Mutational analysis of a minibinder against alanine racemase

The starting design was a 63-residue minibinder that laid its first two helices against a largely helical patch of alanine racemase from Gammaproteobacteria. All structures and binding outcomes described here were predicted by a model, and none was measured.

Target sequence: MTHTLTINLSKIAANWQALNRFVSAPVDCGAVVKADAYSLGMAEVLPALYLAGCRTFYVANLGEALDARGILSDVCGSYSDVAIVVLGGCAPGEERRFIDYRLVPVLVSTAMLERWCTVNGGEHNVLGSILKLNTGMGRLGLEPAEFERVVQDPAYLARADVRMLMSHLACADEPEHSLNAEQLQRFRRALDVSSERYRPLTASLANSAGVCLGGDYHFNAVRPGLGLYTSFAQADACGLGLETAVELHLPVVQVRNLPAGESVGYGATYRAERDARLAVVAGGYADGLFRALSNRAHCWVCAPSGAGGWRVPVVGRISMDTTIVDISAVPEGVVAEGSRIEFIGEHVPLDDLAASAQTINYEILTSLGVRYKRHYIRANPS

Starting binder sequence: SEEEERARREKIDRLVEDLDSGSVREKERNINFLGKEMEAAGVSEEERQEIYERIKRQVERER

Co-folded model of the target and the binder:
């Protein structure tokens, strides 16, 4: 039986457009499409975003950037229309390929800045770059002392053709966290210093959650990723109107009875207190249904009428390839072999699934794996 | 100028070498980018077709 993951490209395009309208012109609304568009397929997602109006695309590394360049070459009329920004920077030996494939590096260290200067300096400097600062995330970017030293002798910035400062919020998904304001303040000070010592630079700070923090965080460019693919509570609260573009419906392999006192799954962690009817579903932790969902997750059986249905629990430990669902609350005959049960969709929001797995939407989306047949919806006629 | 033409041709030669030595996935994904870069650089249609056919044959053999 085929695992089917449904991806609505029209909703992804509409989500980008909603984010683009939400930020004030002339703020550039880009698209984070790293990790193969959060496992949804860059080959299909990237053209949809381009056709929606997106012109700046963020990827993690050279390999993803080459993929993005190839995909966009099929749809865009001019390469000067688009920027492909590599968030992970430029590794030693990659510099010539960045130039030849027209890729924008995010320079995350002083050593990377110096290597970039060596290749991109002088008469061959035809491509701008972005300098990343650590303002509190503690992951990538120049430390404050390093930035101060670099800006005191801005020859590196000039040879590297640095056009933008970038940083990343650690706590944007917690609107009340004091680090948000601290990072904002540190970032503003760095921009003031660069303006005094080098030149005024454009700036980018906000991911999807950061967009929701308000206009003070938007600067010249925003980098939505999650919000392209799903709604989330913070976006709902600020009125963005984002939609979840992913649906997961898994086929039933077997319907079976479980007598009272019998157990299911590894470790026998679930025992029936009364006679139960079970559906064994094709899909397990190899398919992104984390073992943490065991005995916690719920899914949905649609009624045959198309109106309503039943919320049903996952029971027992999830296996590599299968999940067991207690369908006792569903009338007999509604669920048979080949029936499909909703694991992500209108009745099972991605937020609820992530909470049941004790994780976040990012991990659910990026972990769906390769075994699903991906079914793309390209137009929304209504 | 002759210097500018030489620089553009050198970039084309590097891109061709990169695809020739790349994986099947890289070849398939980036042959169109190479084609557009060659056209912008003034590479003849005949030479562009020869390069395209060579890369395509490499992909078919390595499947």
């Amino acid at each position: 039986m085929t695992h089917t993951l449904t991806i609505n490209l029209s909703k992804i395009a509409a989500n980008w457009q909603a984010l683009n309208r939400f930020v004030s012109a002339p703020v550039d609304c880009g698209a984070v499409v790293k990790a193969d568009a959060y496992s949804l397929g860059m080959a299909e997602v990237l053209p949809a975003l381009y056709l929606a109006g997106c012109r700046t695309f963020y990827v993690a590394n050279l390999g993803e950037a080459l993929d993005a360049r190839g995909i966009l070459s099929d749809v865009c009329g001019s390469y000067s229309d688009v920027a492909i920004v590599v968030l992970g920077g430029c590794a030693p030996g990659e510099e010539r390929r960045f130039i030849d494939y027209r890729l924008v590096p995010v320079l995350v260290s002083t050593a990377m800045l110096e290597r970039w200067c060596t290749v991109n300096g002088g008469e061959h400097n035809v491509l701008g770059s972005i300098l990343k600062l650590n303002t509190g995330m503690g992951r990538l970017g120049l430390e404050p002392a390093e930035f101060e030293r670099v800006v005191q002798d801005p020859a590196y910035l000039a040879r590297a053709d640095v056009r933008m400062l970038m940083s990343h919020l650690a706590c944007a998904d917690e609107p009340e966290h004091s680090l948000n304001a601290e990072q904002l303040q540190r970032f503003r000070r760095a921009l003031d210093v660069s303006s005094e010592r080098y030149r005024p630079l454009t700036a980018s700070l906000a991911n999807s959650a950061g967009v929701c923090l308000g206009g003070d965080y938007h600067f010249n460019a925003v980098r939505p990723g999650l919000g392209l693919y799903t709604s989330f509570a913070q976006a709902d609260a600020c009125g963005l109107g984002l939609e979840t573009a992913v649906e997961l419906h898994l086929p039933v392999v077997q319907v079976r009875n479980l007598p009272a006192g019998e157990s299911v799954g590894y470790g026998a962690t679930y025992r029936a207190e009364r006679d139960a009817r079970l559906a064994v579903v094709a899909g397990g932790y190899a398919d992104g249904l984390f073992r943490a969902l065991s005995n916690r997750a719920h899914c949905w059986v649609c009624a045959p009428s198309g109106a309503g249905g039943w919320r049903v629990p996952v029971v027992g430990r999830i296996s590599m390839d299968t999940t067991i669902v207690d369908i006792s609350a569903v009338p007999e005959g509604v669920v048979a072999e080949g029936s499909r049960i909703e694991f992500i969709g209108e009745h099972v929001p991605l937020d609820d699934l992530a909470a049941s797995a004790q994780t976040i939407n990012y991990e659910i989306l990026t972990s769906l794996g390769v075994r699903y047949k991906r079914h793309y919806i390209r137009a929304n006629p209504s | 100028s002759e210097e500018e033409e030489r620089a553009r041709r050198e970039k084309i030669d590097r891109l061709v070498e990169d695809l020739d030595s790349g994986s099947v996935r890289e070849k398939e994904r980036n042959i169109n980018f190479l084609g557009k870069e060659m056209e912008a650089a003034g590479v003849s249609e005949e030479e562009r077709q020869e390069i395209y056919e060579r890369i395509k044959r490499q992909v078919e053999r390595e499947r």

The binder's first helix met target Arg96, Arg97, Asp100 and Tyr101, with salt bridges from binder Arg14 to Asp100 and from binder Asp18 to Arg97. Its second helix ran along the target from Leu66 to Tyr79, pairing binder Arg25 with Asp67 and setting binder Phe33 among target Arg69, Tyr79, Tyr101 and Arg102. Each candidate was compared with the parent sequence, the best design at that point.

The first candidate changed binder Lys11 to Arg and Phe33 to Arg, and its complex was predicted to form far less readily. Lys11 had rested on target Asp100, and Phe33 had lain among two tyrosines and two arginines. The variant could not be placed reliably, perhaps because those target arginines repelled a positive charge at position 33.

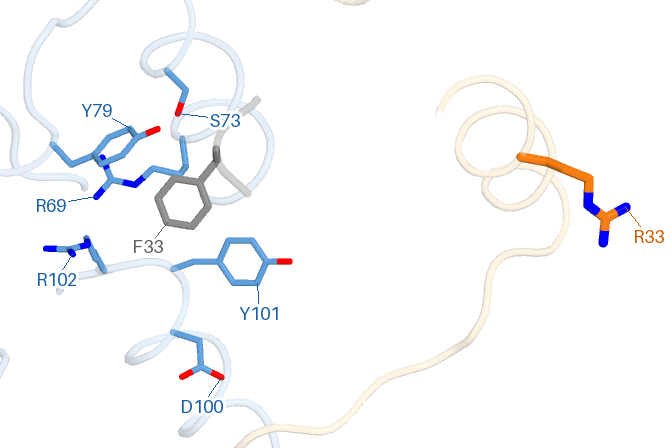
Phe33 to Arg is overlaid on the parent pose near target Arg69, Tyr79, Tyr101 and Arg102, with the old side chain gray, the new one orange and target residues blue. Here and below, any dashes link polar atoms that lie close in one sampled model; some don't hold up in repeat predictions, and the text doesn't count them.

With binder Leu15 to His and Arg25 to Tyr, predicted binding strength was far lower than for the parent sequence. No dependable binding mode emerged. Either mutation could have been responsible, since Leu15 had packed against target Asp100 and Tyr101, and tyrosine could not replace the salt bridge to target Asp67.

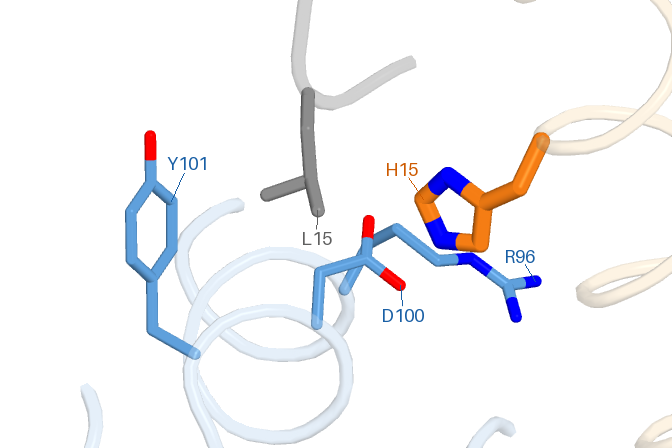
Leu15 to His is overlaid on the parent pose beside target Arg96, Asp100 and Tyr101.

Once binder Arg29 to Leu was introduced, the modelled interaction weakened sharply. Arg29 had lain against target Asp67 and Ile71, and without it the binder's position was uncertain. Leucine probably lacked the reach and charge suited to that acidic neighbour.

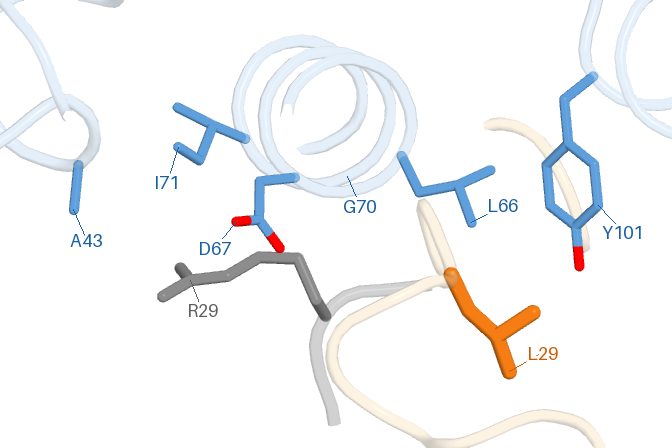
Arg29 to Leu is overlaid on the parent pose near target Asp67, Gly70 and Ile71.

When the binder underwent Lys11 to Arg and Ile12 to Val, the complex was predicted to form more readily. Arg11 kept the contact with target Asp100, added a hydrogen bond to its backbone and leaned on target Arg102 despite their like charges. Position 12 made no lasting target contact in either form, so the broad guanidinium group of Arg11 was the likelier contributor, although it was not tested alone. Both mutations were carried forward.

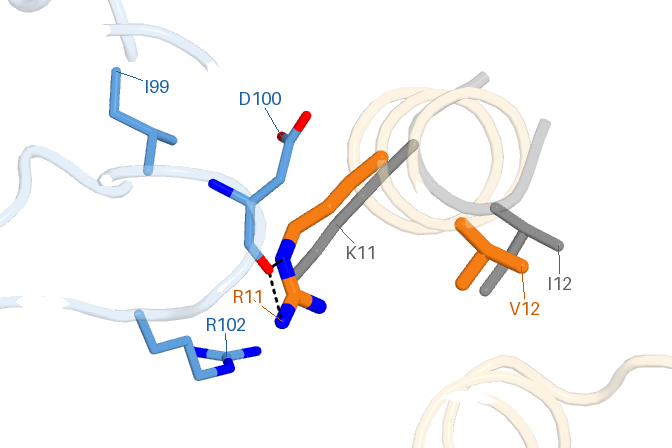
Lys11 to Arg and Ile12 to Val are shown with target Ile99, Asp100 and Arg102.

For the candidate with binder Val24 to Pro and Glu26 to Phe, computed binding strength was higher than for the parent sequence. Position 26 traded a salt bridge with target Arg97 for packing against target Leu66 and Tyr101, plausibly burying more nonpolar surface. Position 24 engaged the target neither before nor after, though proline may have suited the start of the second helix. Both mutations were retained.

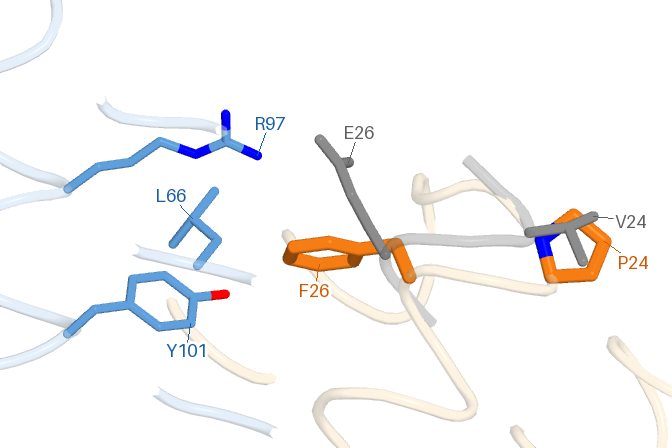
Glu26 to Phe and Val24 to Pro are shown with target Leu66, Arg97 and Tyr101.

After binder Arg11 to Gln and Arg14 to Lys, the predicted interaction weakened greatly. Both arginines had held target Asp100, one by its backbone and one by its charge. The shorter replacements may have loosened that grip, but the modelled arrangement was too uncertain to tell.

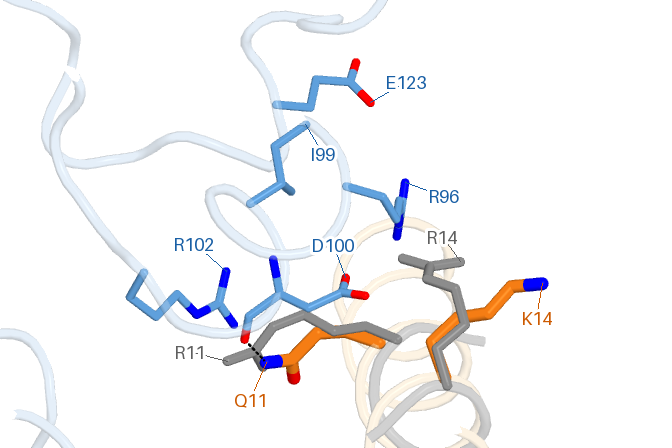
Arg11 to Gln and Arg14 to Lys are shown near target Arg96, Asp100 and Arg102.

With binder Arg25 to Ile, the complex was expected to form far less readily. The salt bridge to target Asp67 disappeared, and the short, nonpolar isoleucine found no stable partner. A salt bridge gained between binder Glu37 and target Arg102 evidently did not compensate.

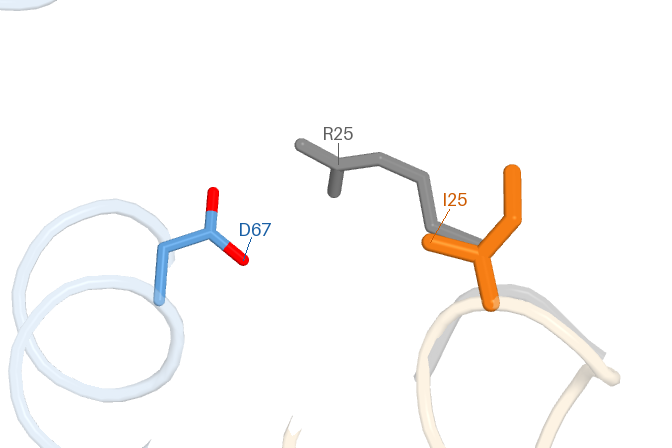
Arg25 to Ile is shown with target Asp67.

Predicted binding strength for the candidate combining binder Arg29 to Met and Lys36 to Arg fell far below that of the parent sequence. Arg29 had by then formed a salt bridge with target Asp67 and touched Gly70 and Ile71, whereas methionine merely rested on Asp67. Binder Phe26 also lost target Leu66. Arg36 preserved the hydrogen bonds to the backbone of target Ser73 and Cys76 and added packing, which made position 29 the likelier cause.

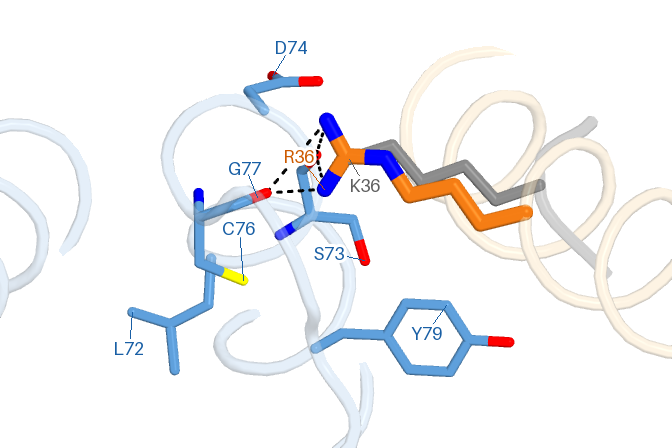
Lys36 to Arg is shown with target Ser73, Cys76 and Tyr79.

Once the binder reversions Arg11 to Lys and Phe26 to Glu were introduced, the computed interaction weakened severely. Lys11 lacked the hydrogen bond to target Asp100, and Glu26 gave up target Leu66 and Tyr101 without recovering its salt bridge. Because Val12 and Pro24 remained, the result suggested that Arg11, Phe26 or both had contributed to the earlier gains.

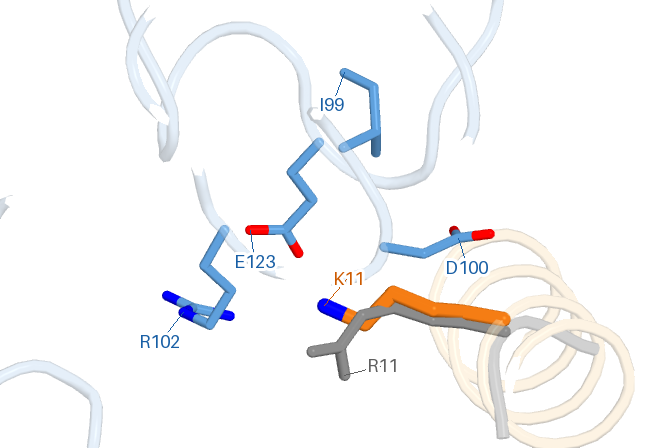
Arg11 to Lys is shown with target Ile99, Asp100 and Arg102.

When the binder underwent Arg14 to Tyr, the complex was predicted to form less readily. Tyrosine lay against target Arg96 and Asp100 but could not keep the salt bridge to the latter. That charge pair apparently mattered more than relieving any repulsion from Arg96.

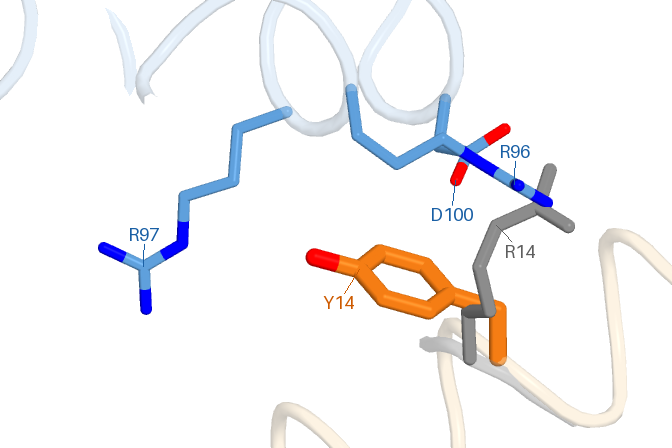
Arg14 to Tyr is shown with target Arg96, Arg97 and Asp100.

Modelled binding strength with binder Asp20 to Glu was higher than for the parent sequence. Neither residue contacted the target consistently, and the only contact gained was between binder Glu37 and target Tyr79, so the contacts did not clearly explain the result. Glutamate's greater helix propensity may have helped. The mutation was kept.

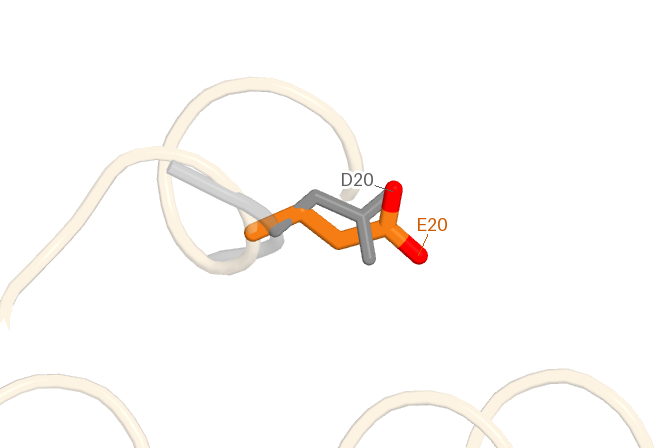
Asp20 to Glu is shown with no target residue close enough to be drawn.

After binder Asp18 to Gly, the predicted interaction weakened. Removing the side chain eliminated a salt bridge with target Arg97, along with a hydrogen bond and packing with target Tyr101. Glycine may also have destabilized the first helix.

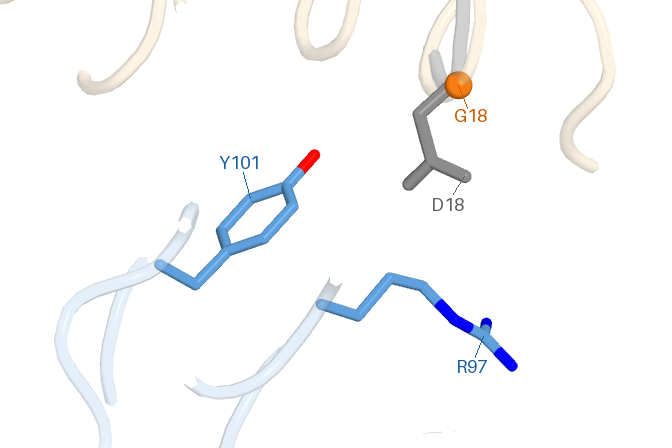
Asp18 to Gly is shown with target Arg97 and Tyr101.

With binder Phe33 to Ser, the complex was expected to form far less readily. Serine touched and hydrogen-bonded to target Tyr79 but abandoned the ring's contacts with target Arg69 and Tyr101. Binder Arg25 also lost target Asp67, and binder Phe26 lost Tyr101, suggesting that Phe33 helped seat the whole second helix.

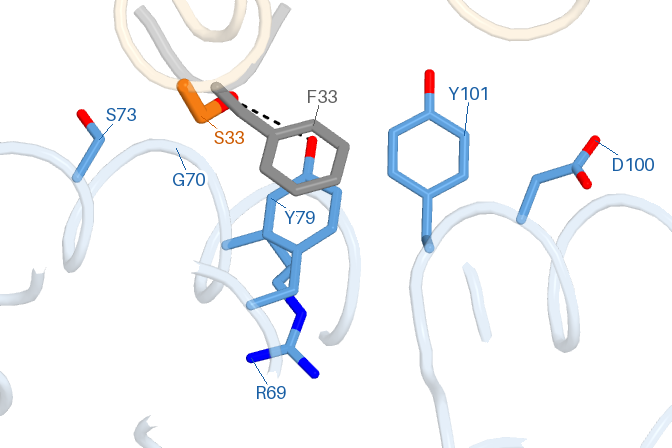
Phe33 to Ser is shown with target Arg69, Tyr79 and Tyr101.

The best design carried Lys11 to Arg, Ile12 to Val, Asp20 to Glu, Val24 to Pro and Glu26 to Phe. It was predicted to bind far better than the starting design, with a confidently modelled interface.

Final binder sequence: SEEEERARRERVDRLVEDLESGSPRFKERNINFLGKEMEAAGVSEEERQEIYERIKRQVERER

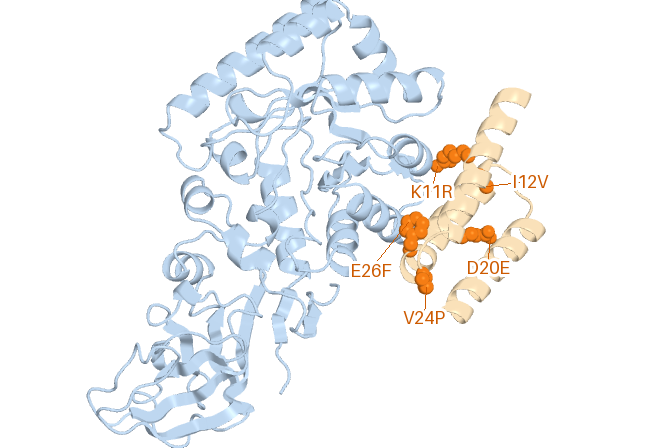
The final complex is shown with the target pale blue, the binder pale orange and the side chains that differ from the start as orange spheres.

Overall, the predictions favored binder arginines around two target aspartates, with Arg11 and Arg14 at Asp100, and Arg25 and Arg29 at Asp67. Around target Tyr101 they favored nonpolar packing from binder Leu15, Phe26 and Phe33, together with an acidic Asp18 that also reached target Arg97. Support for positions 11, 15 and 26 came only from paired mutations. Binder Asn32 and Lys36 supplied further hydrogen bonds, and glutamate was preferred to aspartate at position 20, outside the interface. The predictions disfavored replacing the interface arginines with neutral residues, removing the Asp18 side chain, or exchanging the nonpolar residues around Tyr101 for polar or charged ones.